# Mutating a minibinder against a Pim-3-like kinase

The target was a serine/threonine-protein kinase, Pim-3-like, from perching birds (Passeriformes); the sequence used may represent a single domain. The site was a surface of helices and loops combining aromatic, aliphatic and charged side chains, approached by an 86-residue minibinder.

Target sequence: MERAECCRDLWHLLEAGGFLPEPVARGLFRQVLQAVRHCTSRGVLHRDIKAENVLVDLATGDVKLIDFGCGTILQDTFYTTMAGTREYYPPEWILFGCYHGQPATIWSLGILLHHLVCGHLPFRTREDIVRGQLFFPPRVSQGGDRKKATVIPASMNNSPQGFPPFG

Starting binder: GPKGIDKKELDEVLKLPGGMIMPRSIFRFFKEDLDLEEELKIYKEGRKIRKKLLKKLKDKRLKEFIENQLKKIEEFIKQIKEEIKQ

A model of the two together, with the target as the first chain:
């Protein structure tokens, strides 16, 4: 039995469902964190954490990080070269052309979490990243799709409370 | 690296997680048991560290970067204090 037929990346799961129920999103994200901790323990910085690079086995719910093509050796000093995906770039890269591995990774995990919970990326432009300006798609009356989107981003749209920052 | 910035100053700024300008709600999803008093303590410590760093920084761009983070942290502290009152 080929397991590849039961696997989908998180981007395609989000496109197919339009949203992830909060318990599912939380469970998947916990596994991503475990995978990132494993990378760190092996001295590896992935540098391209995003929904497209998170593979989910639909039969088991197991997650793995894929596509280490942007990865590099983890180091204690800052990096001056960037790889990965523009929408996930940390503000320090945009402003100064440099970043430390751990803070940049935590930033990309925050972007991923927002995508899982809200169904869209939080920032569109480099300027939006620097200013912290969230992108809110226009509300569109579309049968039941808008209702589902409202339910999913309760922690973002209907909750005044935020989560603790990454530090 | 960026022109005219001391590498030691830059390193100190870069080690601070820039994630503090993201919405509070991003990680409530992950940290189900975090109470408001503990959350407030985290942001207050983040504010303290950044205020101390700001006093030492010489580069205007690094100062602006930290000041932007402080602005967001102050907004979040205000929100949390209001929620605690309720």

All structures, and all judgments of whether binding rose, fell or held, were computed rather than measured. Each step mutated the template, meaning the best design so far, and was compared with it.

## 1. p.Lys15Tyr/p.Tyr43Glu

The p.Lys15Tyr/p.Tyr43Glu variant was predicted to bind worse and was dropped. In binder helix 1, tyrosine lay against target His100, as lysine had, while position 43 in helix 3 made no lasting contact in either form. The binder shifted, its Ile21 reaching target Gly132 and its Leu14 leaving target Tyr99. Neither mutation could be blamed individually.

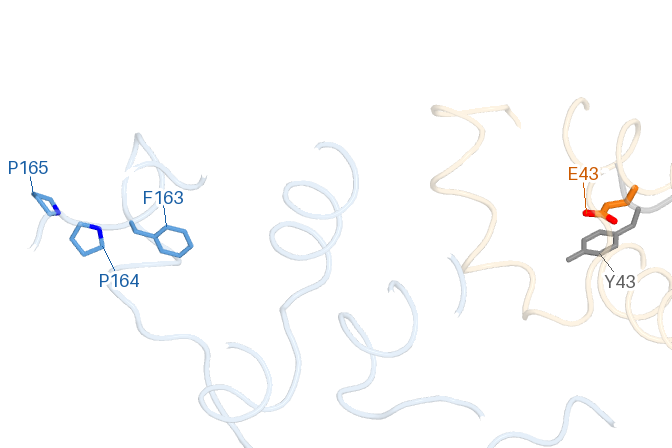
The p.Tyr43Glu site with target Phe163, Pro164 and Pro165, showing the old side chain in gray, the new in orange and target residues in blue. The close-ups each come from a single predicted structure, whose polar contacts are dashed; the description keeps to bonds found in a majority of the models.

## 2. p.Arg61Glu/p.Gln79Met

The computed verdict on p.Arg61Glu/p.Gln79Met was reduced binding. Both positions lay in binder helix 4. Residue 61 only grazed target Phe96 before and after its charge reversal, and residue 79 never engaged the target steadily. The pose moved, but the contacts did not explain the loss.

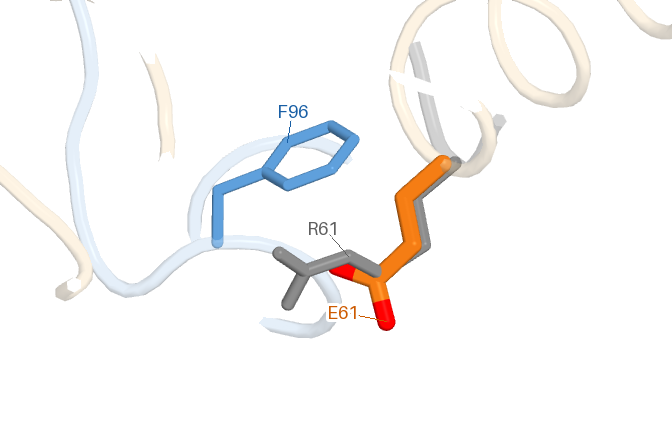
The p.Arg61Glu mutation beside target Phe96.

## 3. p.Leu10Asn

With p.Leu10Asn, predicted binding went down sharply. Leucine in binder helix 1 had nestled against target Phe78, Phe96 and Cys98, whereas asparagine merely brushed the last two. Binder Leu14 also lost target Phe78 and His100. A polar amide probably suited this hydrophobic patch poorly, loosening the neighboring packing as well.

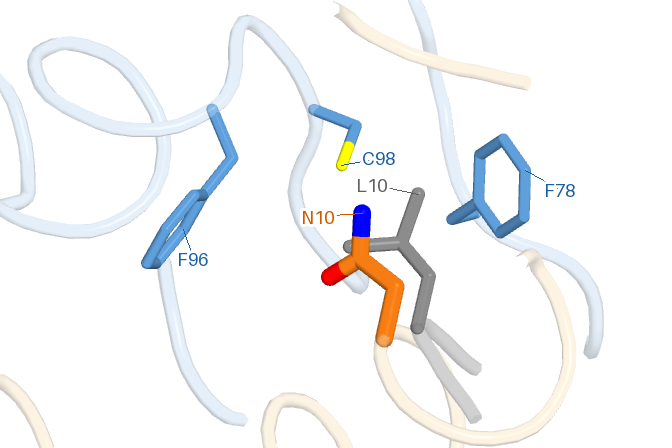
The p.Leu10Asn mutation among target Phe78, Phe96 and Cys98.

## 4. p.Arg24Gln/p.Arg61His

Variant p.Arg24Gln/p.Arg61His behaved in the model as a compromised binder. Position 24 in binder helix 2 had no steady partner in either form, and His61 skimmed target Phe96 as arginine had. The pair removed two positive charges and altered the pose, but no contact accounted for the decline.

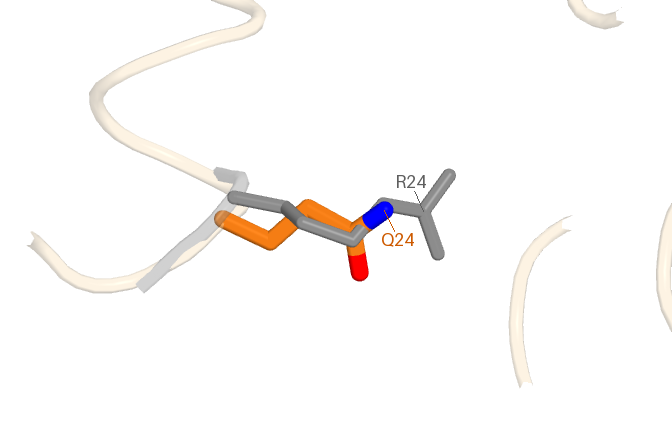
The p.Arg24Gln site, with the old binder overlaid on the new pose and no target residue near enough to draw.

## 5. p.Ile21Val/p.Glu83Gln

For predicted binding, p.Ile21Val/p.Glu83Gln was neutral, so the starting design remained the template. Shortening residue 21 in binder helix 2 reduced its packing against target Trp107 to a glancing touch. Residue 83 in helix 4 stayed clear of the target. The fuller isoleucine contact appeared dispensable, at least in this pairing.

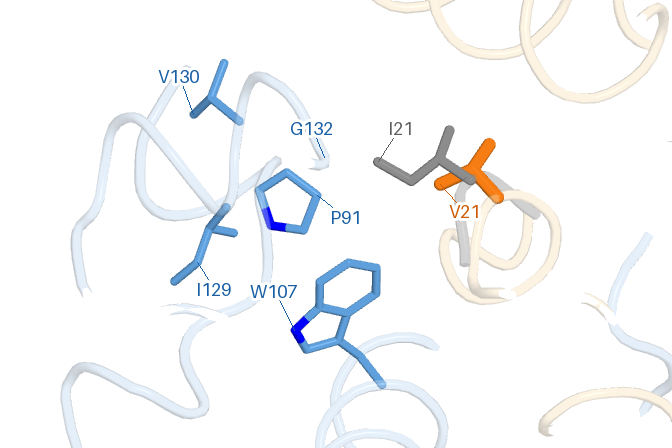
The p.Ile21Val mutation near target Pro91, Trp107 and Gly132.

## 6. p.Leu14Phe

The p.Leu14Phe variant was expected to bind worse and was discarded. Leucine in binder helix 1 had fitted among target Phe78, Glu92, Cys98, Tyr99 and His100. Phenylalanine gave up Phe78 and Tyr99 and met Phe96 instead. Binder Asp11 and Arg61 picked up target Phe78 and Phe96, respectively, without making up the loss. The pocket seemed to prefer a compact, branched chain to a flat ring.

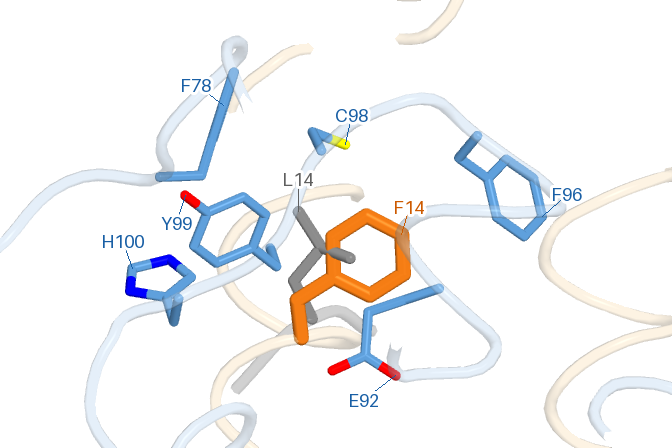
The p.Leu14Phe mutation amid target Phe78, Glu92, Phe96, Cys98, Tyr99 and His100.

## 7. p.Gly18Leu

The verdict on p.Gly18Leu was unchanged predicted binding, and it was not retained. Glycine, in the loop after binder helix 1, had made only faint contact with target Trp107; leucine rested on target Pro103. The loop evidently had room for a side chain, but the added contact brought no clear advantage.

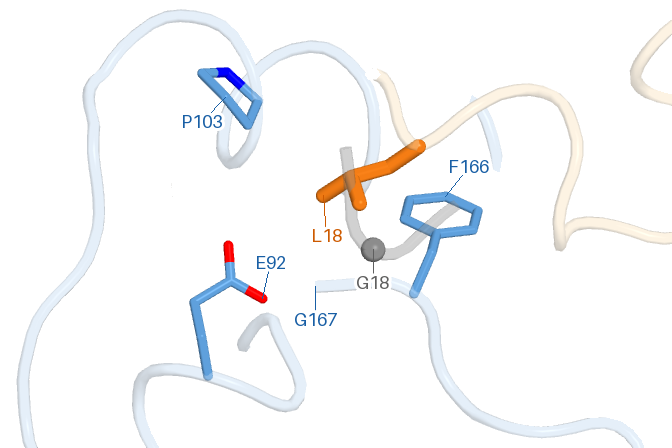
The p.Gly18Leu mutation near target Glu92, Pro103 and Phe166.

## 8. p.Pro17Gln

With p.Pro17Gln, modelled binding stayed put, as did the template. Proline in the same binder loop had leaned on target Phe166, while glutamine just reached target Ile106. Neither that ring contact nor proline's rigidity appeared essential here.

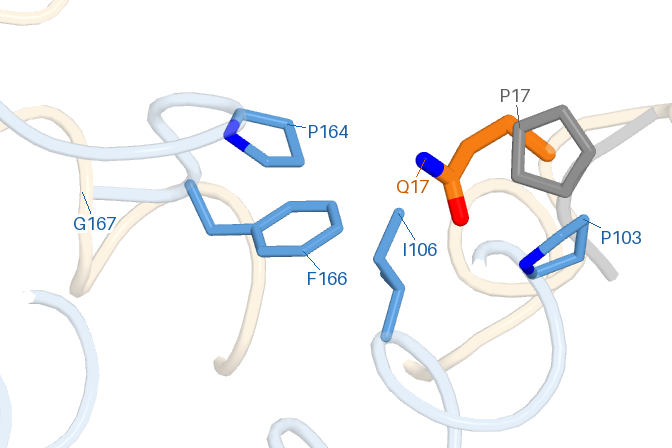
The p.Pro17Gln mutation near target Pro103, Ile106 and Phe166.

## 9. p.Ser25Val

Variant p.Ser25Val behaved as an improved binder in the prediction and became the template. Serine in binder helix 2 had lacked a stable partner, but valine packed against target Phe136 and Val140. Replacing a hydroxyl with a branched hydrocarbon plausibly covered an unused hydrophobic patch.

As the binder resettled, its Met22 gained target Leu134, its Pro23 gained target Phe136, and its Arg28 formed a backbone hydrogen bond to target Arg26. Binder Ile26 lost target His114.

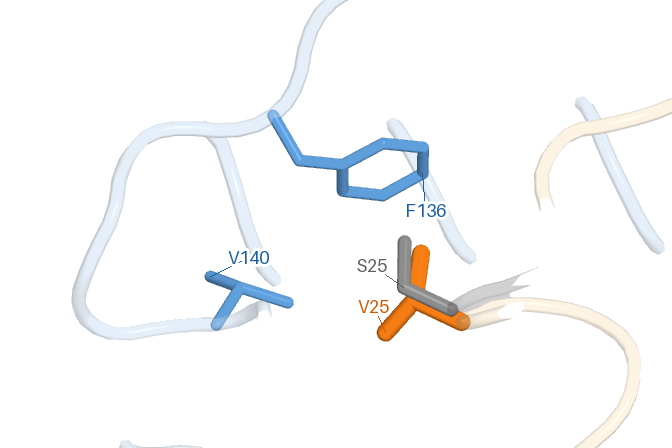
The p.Ser25Val mutation beside target Phe136 and Val140, with the old binder overlaid on the new pose.

## 10. p.Arg28His

For computed binding, p.Arg28His was neutral, and arginine was kept. In binder helix 2, histidine preserved both the backbone hydrogen bond to target Arg26 and the packing against target Arg146. It removed the close approach of two positive charges, but that repulsion had apparently cost little.

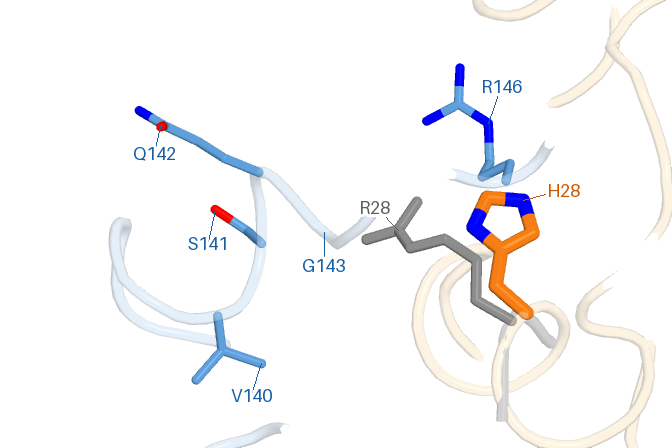
The p.Arg28His mutation near target Gln142, Gly143 and Arg146.

## 11. p.Arg61Leu/p.Leu62Phe

The p.Arg61Leu/p.Leu62Phe variant was predicted to bind far worse and was dropped. In binder helix 4, residue 61 traded a light touch on target Phe96 for equally light ones on Leu95 and Val130, while residue 62 stayed against Phe96.

Binder Ile21, Met22 and Ile26 found additional partners, but binder Ile5 left target Phe96, binder Pro23 left target Leu134, and the hydrogen bond from binder Arg28 disappeared. Crowding around target Phe96 was a possible cause, although the two mutations could not be separated.

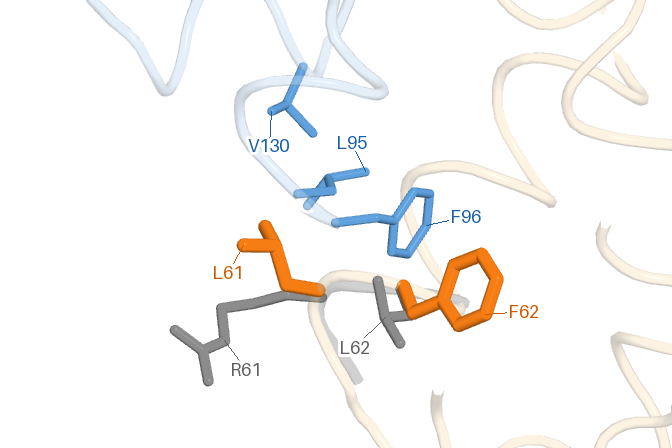
The p.Arg61Leu/p.Leu62Phe pair near target Leu95, Phe96 and Val130, with the old binder overlaid on the new pose.

## 12. p.Pro17Arg/p.Val25Thr

The modelled verdict on p.Pro17Arg/p.Val25Thr was reduced binding. Binder Pro17 had no steady contact in this template, and arginine there reached target Gln102. Binder Thr25 lost valine's hold on target Phe136 and Val140. Because threonine resembles valine in shape but carries a hydroxyl, polarity at position 25 was a likely cause, though arginine may have contributed.

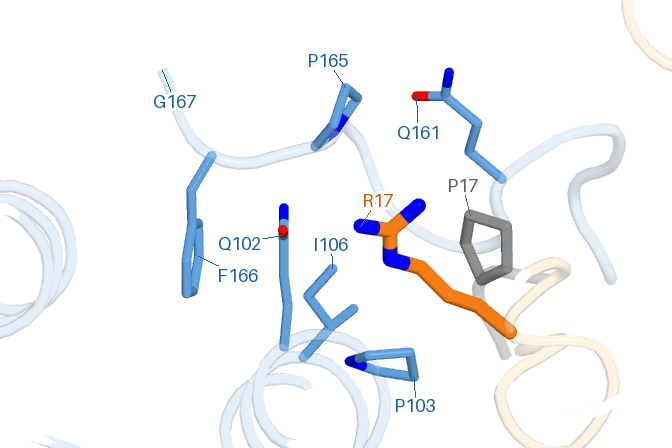
The p.Pro17Arg mutation near target Gln102, Pro103 and Phe166.

## 13. p.Leu14Tyr

With p.Leu14Tyr, predicted binding fell steeply. The complex could not be modelled reliably, so what replaced binder Leu14's packing between target Phe78 and His100 was unknown. Together with step 6, the result suggested that this pocket accommodated aromatic rings poorly, perhaps more so with a hydroxyl to bury.

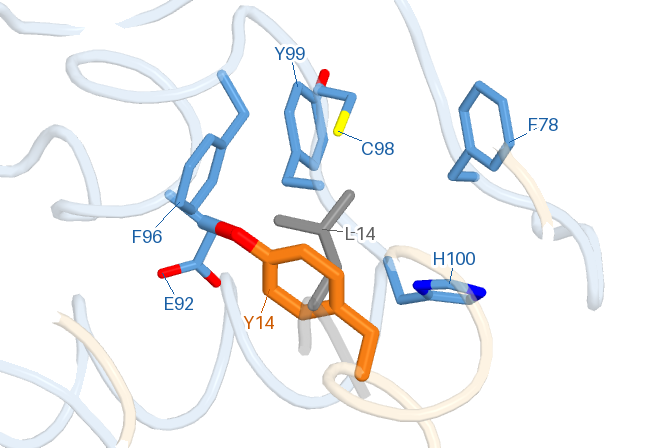
The p.Leu14Tyr site with target Phe78, Glu92, Phe96, Cys98, Tyr99 and His100.

## 14. p.Val25Gln/p.Leu36Glu

Variant p.Val25Gln/p.Leu36Glu behaved computationally as a weakened binder. Binder Gln25 no longer engaged target Phe136 and Val140, and Glu36 in binder helix 3 lost leucine's contact with target Lys147 without forming a salt bridge. Binder Arg61 settled on target Phe96, but hydrogen bonds from binder Arg28 and Lys72 vanished. The result again fitted a nonpolar preference at position 25, without isolating it.

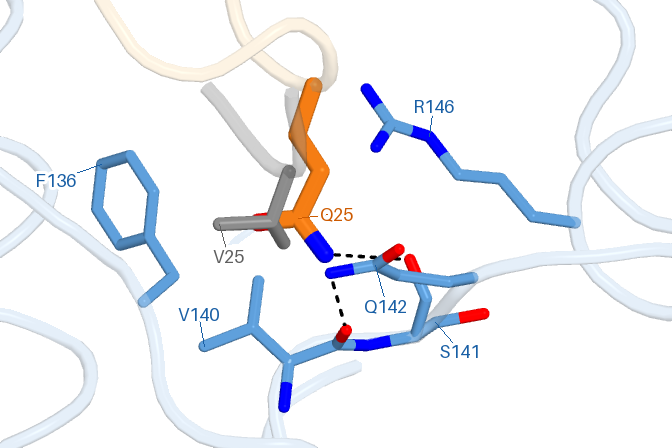
The p.Val25Gln mutation near target Phe136, Val140 and Gln142.

## 15. p.Phe29Asn

For predicted binding, p.Phe29Asn was detrimental. The ring in binder helix 2 had lain against target Glu22, Ala25, Arg26, Phe29 and Leu113. Asparagine offered only a hydrogen bond to target Arg26, from which binder Arg28 and Glu32 withdrew. One polar bond apparently could not replace broad packing.

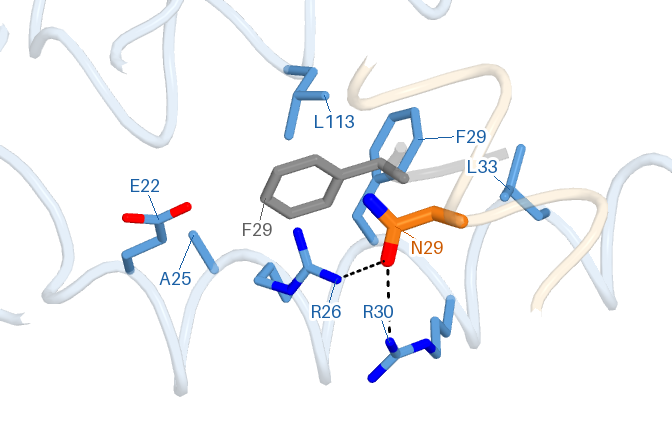
The p.Phe29Asn mutation among target Glu22, Ala25, Arg26, Phe29 and Leu113.

## 16. p.Pro17Met/p.Phe29Val

The p.Pro17Met/p.Phe29Val variant was expected to bind worse and was set aside. Binder Met17 gained target Pro91 and Glu92. Binder Val29 kept only target Phe29 of the ring's former partners, adding packing and a backbone hydrogen bond with target Arg30.

Binder Ile21 and Met22 moved onto target Ile106, with Met22 abandoning target Trp107, Gly110 and Leu134. Position 29 probably needed size as well as hydrophobicity, although the mutation at 17 clouded that inference.

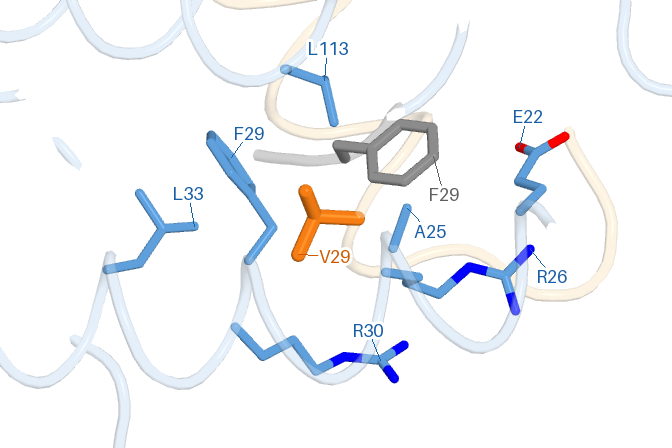
The p.Phe29Val mutation near target Arg26, Phe29, Arg30 and Leu113.

## 17. p.Leu62Trp

The verdict on p.Leu62Trp was reduced predicted binding. Tryptophan in binder helix 4 kept leucine's contact with target Phe96 and added Cys98, and binder Arg61 hydrogen-bonded to the backbone of target Leu95. However, binder Ile5 and Leu10 both lost target Phe96. Echoing step 11, a larger ring seemed to displace neighbors that shared this target residue.

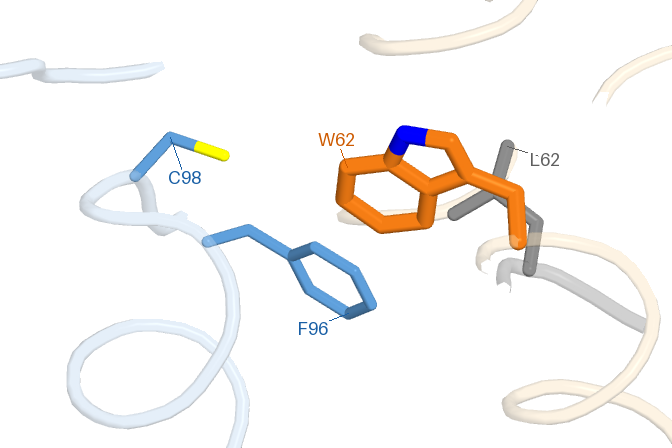
The p.Leu62Trp mutation beside target Phe96 and Cys98.

## 18. p.Pro2Ile/p.Pro17Gln

With p.Pro2Ile/p.Pro17Gln, predicted binding went up, and both mutations were carried forward. In the binder's N-terminal loop, isoleucine extended proline's contact with target Phe96 to include Cys98. Binder Gln17 lay against target Pro103, Ile106 and Phe166, where proline had made no steady contact in this template.

Binder Asp11 gained packing on target His100, and binder Ile21 on target Gly132 and Leu134. Binder Leu10 lost target Phe96, and binder Pro23 lost target Leu134 and Phe136. Glutamine alone had been predicted neutral in step 8, but on an earlier template, so the gain could not be assigned to either mutation.

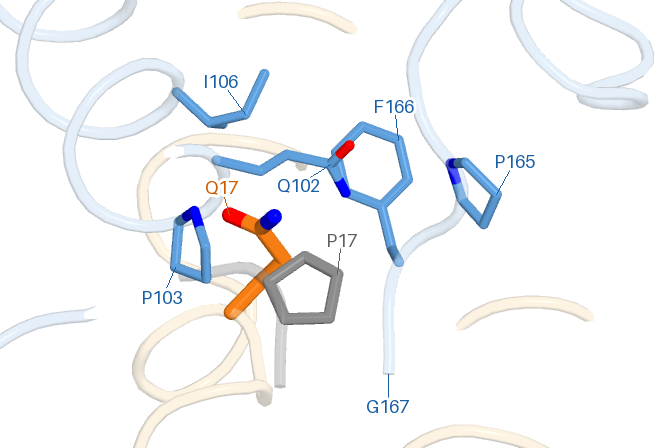
The p.Pro17Gln mutation near target Pro103, Ile106 and Phe166.

## What the predictions favored

The best design combined p.Pro2Ile, p.Pro17Gln and p.Ser25Val. It was predicted to bind far better than the starting binder, through a confidently modelled interface.

Final binder: GIKGIDKKELDEVLKLQGGMIMPRVIFRFFKEDLDLEEELKIYKEGRKIRKKLLKKLKDKRLKEFIENQLKKIEEFIKQIKEEIKQ

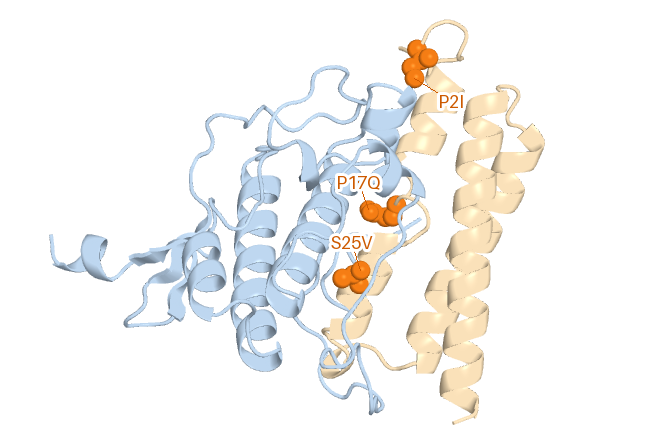
The final complex, with the target in pale blue, the binder in pale orange and side chains that differ from the start as orange spheres.

The predictions favored well-fitted hydrophobic side chains in two regions. Around target Phe78, Phe96, Cys98 and His100, they preferred leucine at binder positions 10, 14 and 62, accompanied by Ile2, Ile5 and the untested Phe65. Along target Leu113, Phe136 and Val140, they preferred nonpolar valine at binder position 25 and a large aromatic ring at 29. Between these regions, binder Met22 covered target Trp107 and Ile111, and binder Gln17 rested on target Pro103, Ile106 and Phe166.

Binder positions 18, 21 and 28 tolerated the changes tried. Salt bridges from binder Glu32 and Asp33 to target Arg30, and from binder Glu39 to target Arg146, completed the final model but were never tested directly.

The predictions disfavored polar residues at binder positions 10, 25 and 29, and aromatic enlargement at 14 and 62. Replacing binder Arg61 also accompanied lower predicted binding each time, though always with a second mutation. Overall, they favored covering unused hydrophobic surface without crowding the side chains already in place.